Side-chain changes in a minibinder against a nickel resistance protein

The target was a nickel resistance protein from Alphaproteobacteria, and the sequence used may represent one domain of it. The binding site lay mostly on helices in the C-terminal part of this sequence, where leucines and other nonpolar residues were interspersed with polar and charged ones.

Target sequence: MSHATDKDLVNRLKRANGHLASIVTMIEENRSALDVAQQLQAVIAALDKAKSKLVAHHIEHHLTETLGDLSPDMRDKLAQLSELAKYL

The starting design was a 92-residue minibinder: SIIKKAILKTLAELLLETAAKIKLKDEELKKRLENLKNEESKDKAAAEGDGDIDFEALYKEIDDHEKPIEKDPKIDAFIEITKFALKLLIIQ

Predicted complex (target, then binder):
Amino acid sequence: MSHATDKDLVNRLKRANGHLASIVTMIEENRSALDVAQQLQAVIAALDKAKSKLVAHHIEHHLTETLGDLSPDMRDKLAQLSELAKYL
Amino acid sequence: SIIKKAILKTLAELLLETAAKIKLKDEELKKRLENLKNEESKDKAAAEGDGDIDFEALYKEIDDHEKPIEKDPKIDAFIEITKFALKLLIIQ
Repeated sequence: MSHATDKDLVNRLKRANGHLASIVTMIEENRSALDVAQQLQAVIAALDKAKSKLVAHHIEHHLTETLGDLSPDMRDKLAQLSELAKYL
Repeated sequence: SIIKKAILKTLAELLLETAAKIKLKDEELKKRLENLKNEESKDKAAAEGDGDIDFEALYKEIDDHEKPIEKDPKIDAFIEITKFALKLLIIQ
């Protein structure tokens, strides 16, 4: 995993972690279940994005080591895989 | 499921295109990748039989694979990508 992608992924996870800590506080303060669920859904979406980026970057890294530059068609397939990885 | 089959097809297409570009000579590995790509049609043809590919067996075979002639970083990277792709399908 490249150094730049590591930083982006770590920053995404740090933001999601801070958001989750805020949700714990909301629960301790007896905020409504709807408010909590809405915030929790936002964290879930952020984590799905982080997962899709991790999967796609790992595959891209090895393809690039194998081939160098990737064709536009291969990049399109990687983009498709990134979207599908959210549902793994 | 439909999602797993779409992932399988996309991964197999990427791997076959990569194999062609590095001129991979391992015909058995290429054959197994073609089988992954065509999983949908194979399942329909063997509706009553064991139509599912044993991904764990294939992963193990590739993990035990040795290059018979020479070490090549492109082949090593290709093997790692293939193993990663198979693990995605095994783990769910």

In the starting model, binder helix 1 ran across the target from L84 and L88, past L81, K77 and M74, to L63, T66 and L67. Binder helix 4 covered a neighbouring strip that included target V55, H58, I59 and H62. All structures and binding changes were computed rather than measured, reflecting how a structure prediction model judged each variant's interface. Each trial made one mutation in the best design so far, called the template, and was compared with it.

Trial 1 made the mutation E17K in helix 1, and predicted binding was greatly reduced. The glutamate had rested against target M74, close to the like charge of target D73. A lysine might have been expected to relieve that repulsion, yet the variant could not be placed on the target with confidence. One possible reason was that target K77 also lay nearby and favored an acidic neighbour over a basic one.

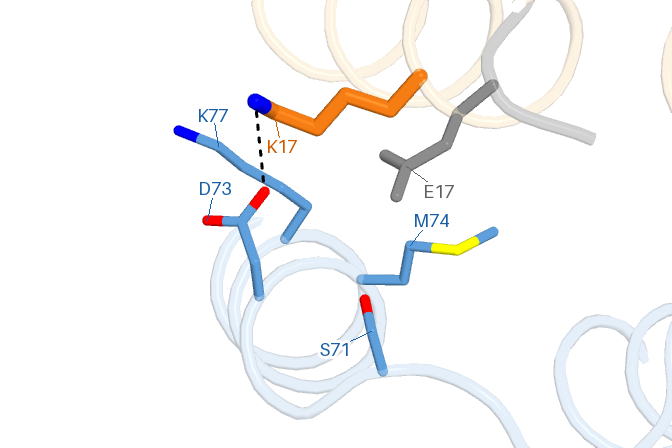
E17K beside target S71, D73, M74 and K77, with the old side chain in gray, the new one in orange and target residues in blue. The close-ups each come from a single predicted structure, whose polar contacts are dashed; only those that persist from model to model count as bonds in the text.

In trial 2, I81N in helix 4 ranked far worse than the template. The isoleucine had packed against target H62 and L63, and with asparagine no reliable binding arrangement emerged. An amide gives up hydrogen bonds to water when buried, so it was probably a poor substitute for hydrocarbon on this patch.

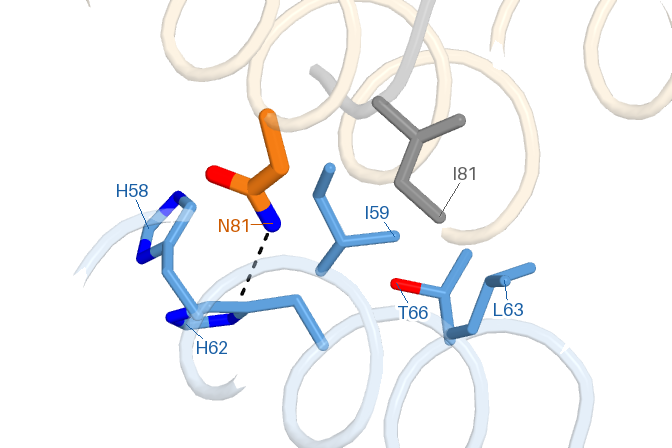
I81N with target H58, I59, H62, L63 and T66.

Trial 3 introduced L14Y in helix 1, which came out far behind in the prediction. The leucine had lain against target M74 and K77, whereas the position of the tyrosine variant was uncertain. A rigid ring tipped with a hydroxyl may have been too long or too polar for the space.

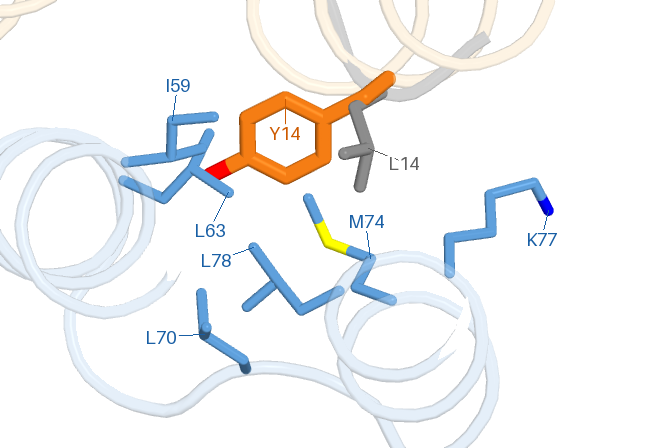
L14Y, laid onto the earlier design's pose, among target residues including L63, M74, K77 and L78.

With I7F in trial 4, the binder was predicted to bind much more tightly. The isoleucine, early in helix 1, had touched target L84 and L88. Phenylalanine kept those contacts and also reached target V55 and L81. Elsewhere, binder L14 gained contact with target L63, and binder L89 with target L88. The ring apparently filled a nonpolar hollow that isoleucine had only partly occupied. This variant became the template.

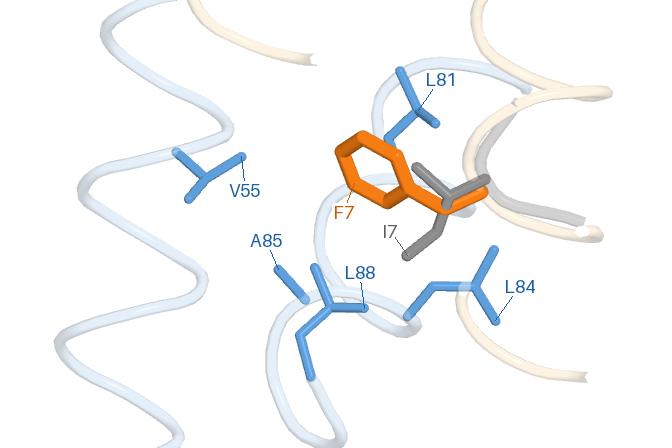
I7F with target V55, L81, L84, A85 and L88.

Trial 5 tested L11N, one helical turn further along, and predicted affinity was far lower. Binder L11 had met target L81 in a leucine-to-leucine contact, and the asparagine variant yielded no trustworthy model of the complex. A polar amide probably could not replace that hydrophobic packing.

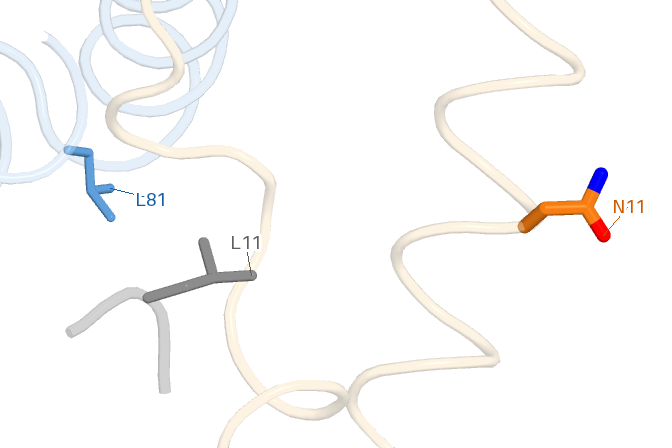
L11N, laid onto the earlier design's pose, beside target L81.

Trial 6 placed L11R at the same position, and it ranked far worse. In place of the leucine's defined contact with target L81, there was again no dependable pose. Arginine has a hydrocarbon stem, but its length and charged tip were probably hard to accommodate in a nonpolar part of the interface.

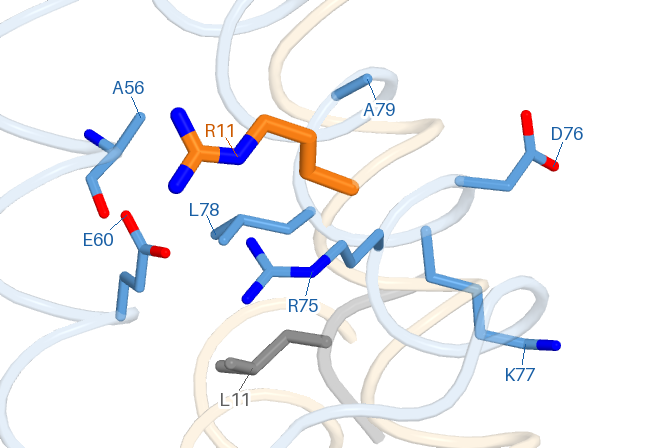
L11R, laid onto the earlier design's pose, with target residues including A56, E60, K77 and L78.

In trial 7, F84V in helix 4 reduced predicted binding. The phenylalanine had spanned target V55, H58 and I59, while valine reached only H58. Binder F7 also traded target V55 for A85, and binder I22 lost target T66. The short, branched side chain seemed unable to cover the surface that the ring had covered.

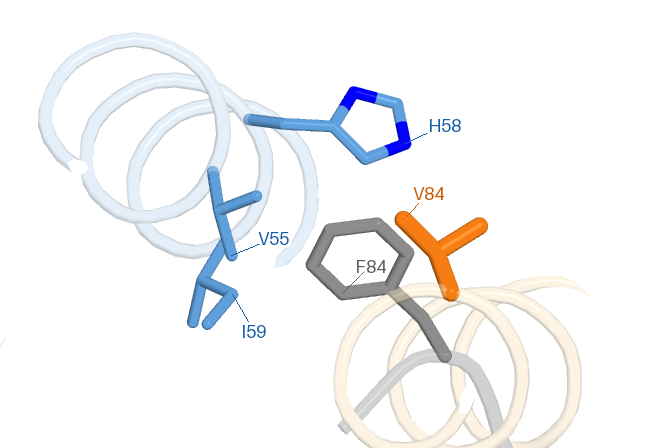
F84V facing target V55, H58 and I59.

The mutation in trial 8, T10I in helix 1, left predicted binding essentially unchanged. Isoleucine retained the threonine's contacts with target K77 and L81 and added Q80, while binder E80 came against target H62. Either branched side chain appeared to fit, with or without a hydroxyl, and the added contacts brought no clear advantage. The template kept T10.

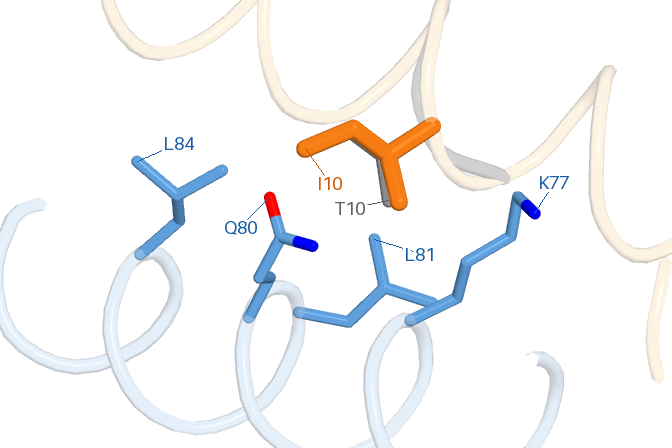
T10I with target K77, Q80, L81 and L84.

Trial 9 made the mutation L11W, and the variant was predicted to bind far more weakly. Tryptophan preserved the contact with target L81 and extended to target I59. However, binder F7 lost target V55, binder I22 lost target T66, and binder L89 lost target L88. Such widely spread losses suggested that the bulky ring wedged the surfaces apart. Together with asparagine and arginine, it implied that position 11 needed both nonpolar character and moderate size.

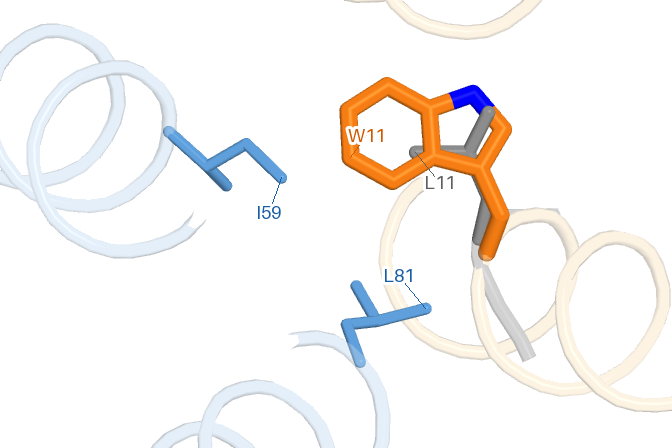
L11W with target I59 and L81.

In trial 10, I3Y ranked about level with the template. Near the start of helix 1, the isoleucine had touched target L84 and Y87, and tyrosine touched only Y87. This edge of the interface seemed tolerant, perhaps because contact between aromatic side chains offset the lost packing. The mutation was not carried forward.

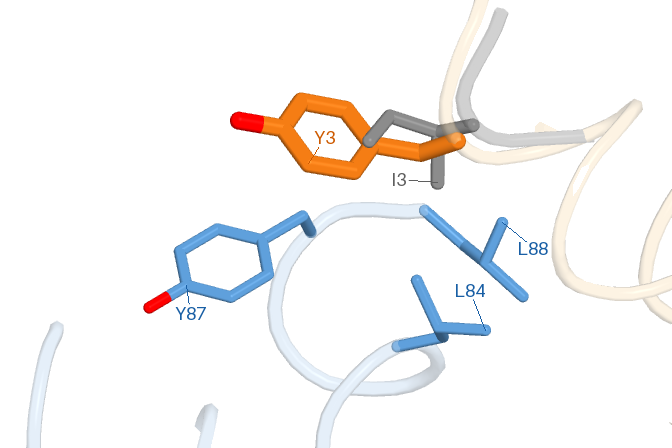
I3Y near target L84, Y87 and L88.

Trial 11 introduced I22P toward the other end of helix 1, and predicted affinity fell sharply. The isoleucine had leaned on target T66, but the proline variant had no convincing placement. Proline lacks the backbone hydrogen used in helical hydrogen bonding, so it may have distorted the helix as well as removing a contact.

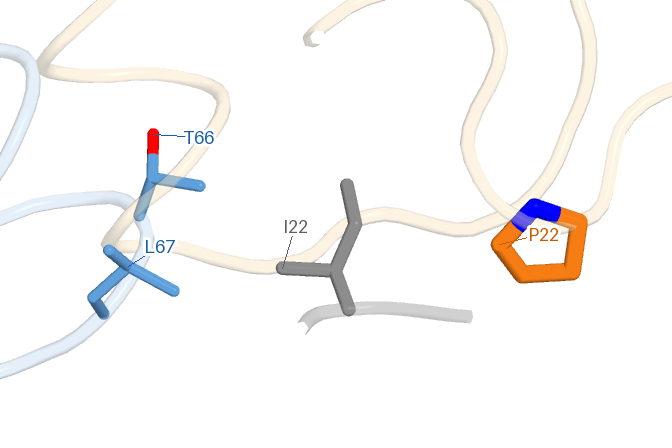
I22P, laid onto the earlier design's pose, beside target T66 and L67.

K4F, the mutation in trial 12, came out behind in the prediction. The lysine in helix 1 had only grazed target L88, and phenylalanine settled against it. Binder F7 also gained target A85, but binder I3 lost target L84 and binder L89 lost target L88. The new ring may have made its contact at the expense of packing that was already in place.

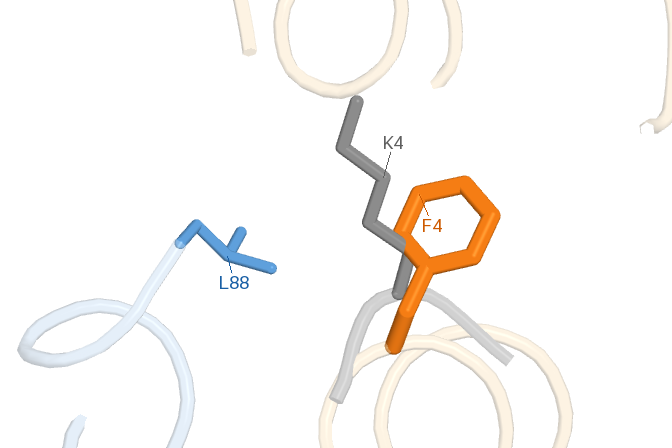
K4F beside target L88.

Trial 13 tested P68K in helix 3, and predicted binding was improved. Neither proline nor lysine made a lasting contact with the target, although binder I22 gained one with target L67. The contacts at position 68 therefore did not explain the result. Removing a proline from a helix may have steadied the fold behind the binding face. The variant, carrying I7F and P68K, became the template.

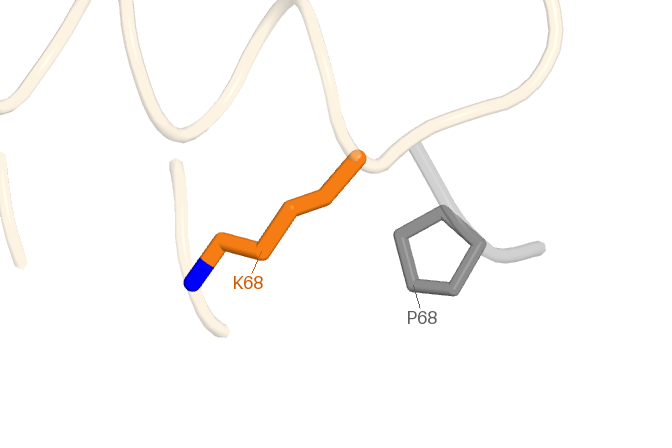
P68K, with the old binder laid onto the new pose and no target residue close enough to be drawn.

In trial 14, Q92W at the binder's C-terminus made little difference to predicted affinity. The glutamine, in a loop, had touched target L88, and tryptophan reached target K51 and V55 as well. Meanwhile the binder's own L88 lost its contacts with target V55 and L88. One side chain seemed simply to have taken over the surface from another, and the template was retained.

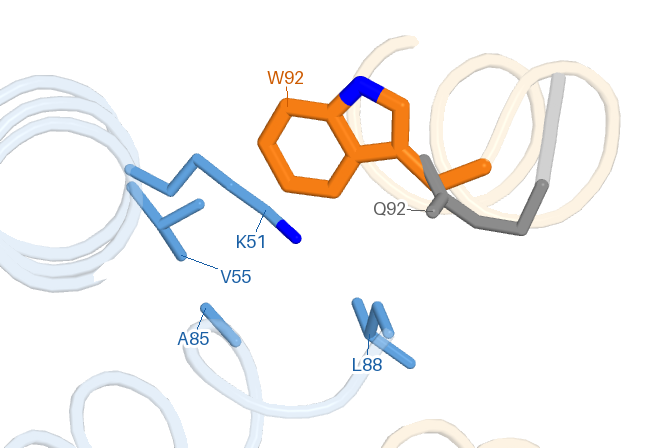
Q92W with target K51, V55, A85 and L88.

Trial 15 placed Q92S at the same position, and it ranked better. Serine touched target L88 just as glutamine had, so the contacts offered no explanation. A small residue may have fitted at the chain end more easily than either glutamine or tryptophan. Q92S joined I7F and P68K in the template.

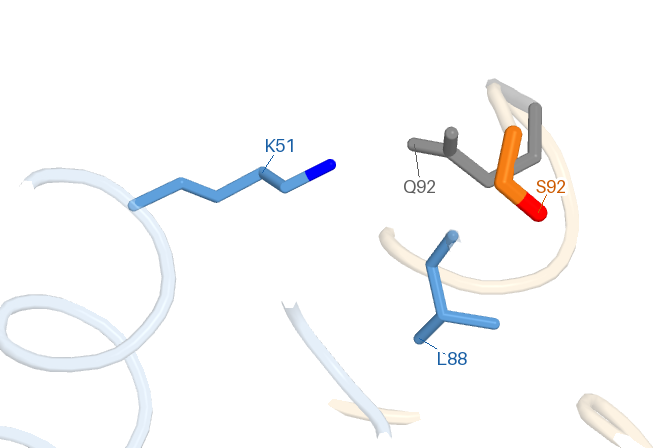
Q92S with target K51 and L88.

With F7M in trial 16, the binder was predicted to bind more weakly. Phenylalanine had bridged target V55, L81, L84 and L88, whereas methionine held on to L88 alone. Since isoleucine and methionine are both nonpolar and both ranked below phenylalanine, the breadth and rigidity of the ring probably mattered here. The template kept F7.

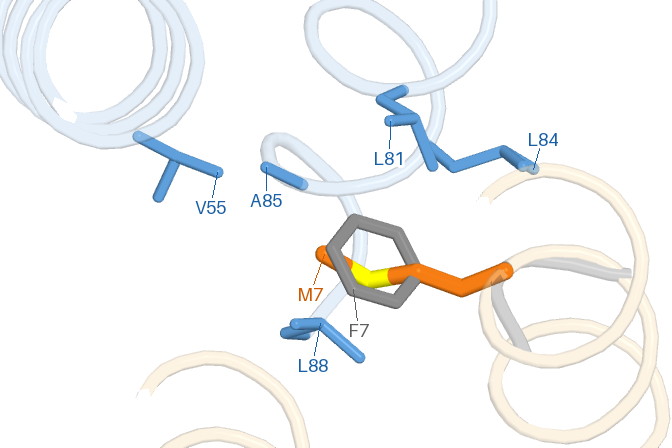
F7M with target V55, L81, L84, A85 and L88.

The best design overall combined I7F, P68K and Q92S. It ranked far better than the starting design, and its interface was predicted with confidence.

Its sequence was: SIIKKAFLKTLAELLLETAAKIKLKDEELKKRLENLKNEESKDKAAAEGDGDIDFEALYKEIDDHEKKIEKDPKIDAFIEITKFALKLLIIS

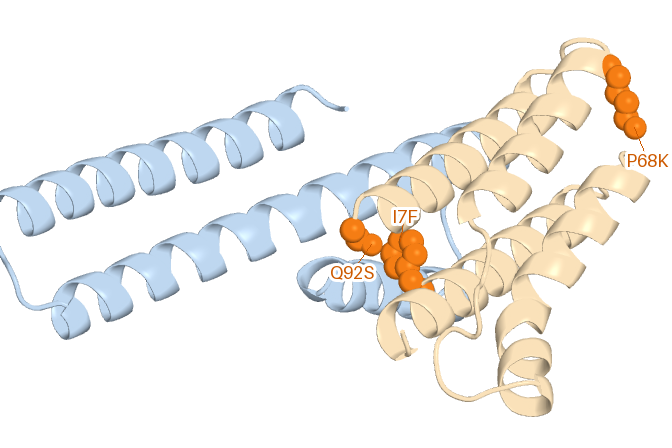
The whole final complex, with the target in pale blue, the binder in pale orange and the side chains that differ from the start as orange spheres.

Taken together, the predictions favored a closely fitted, mostly nonpolar face built from binder helices 1 and 4. Phenylalanine was preferred at position 7, against target V55, L81, L84 and L88, and at position 84, against target V55, H58 and I59. Medium-sized aliphatic side chains suited the other main packing positions: binder L11 on target L81, binder L14 on target L63, M74 and K77, and binder I81 on target I59, H62 and L63. Position 17 favored glutamate over lysine despite the nearby target D73, plausibly because of the hydrogen bond to target S71 and the salt bridge to target K77 seen in the final model.

Outside that core, the predictions tolerated tyrosine at binder position 3 and isoleucine at 10, and preferred a small serine at 92. They disfavored proline at the helical positions 22 and 68, polar replacements at 11 and 81, large rings at 4, 11 and 14, and smaller side chains at 7 and 84. Added bulk was favored where it appeared to fill open space while leaving the neighbouring contacts intact.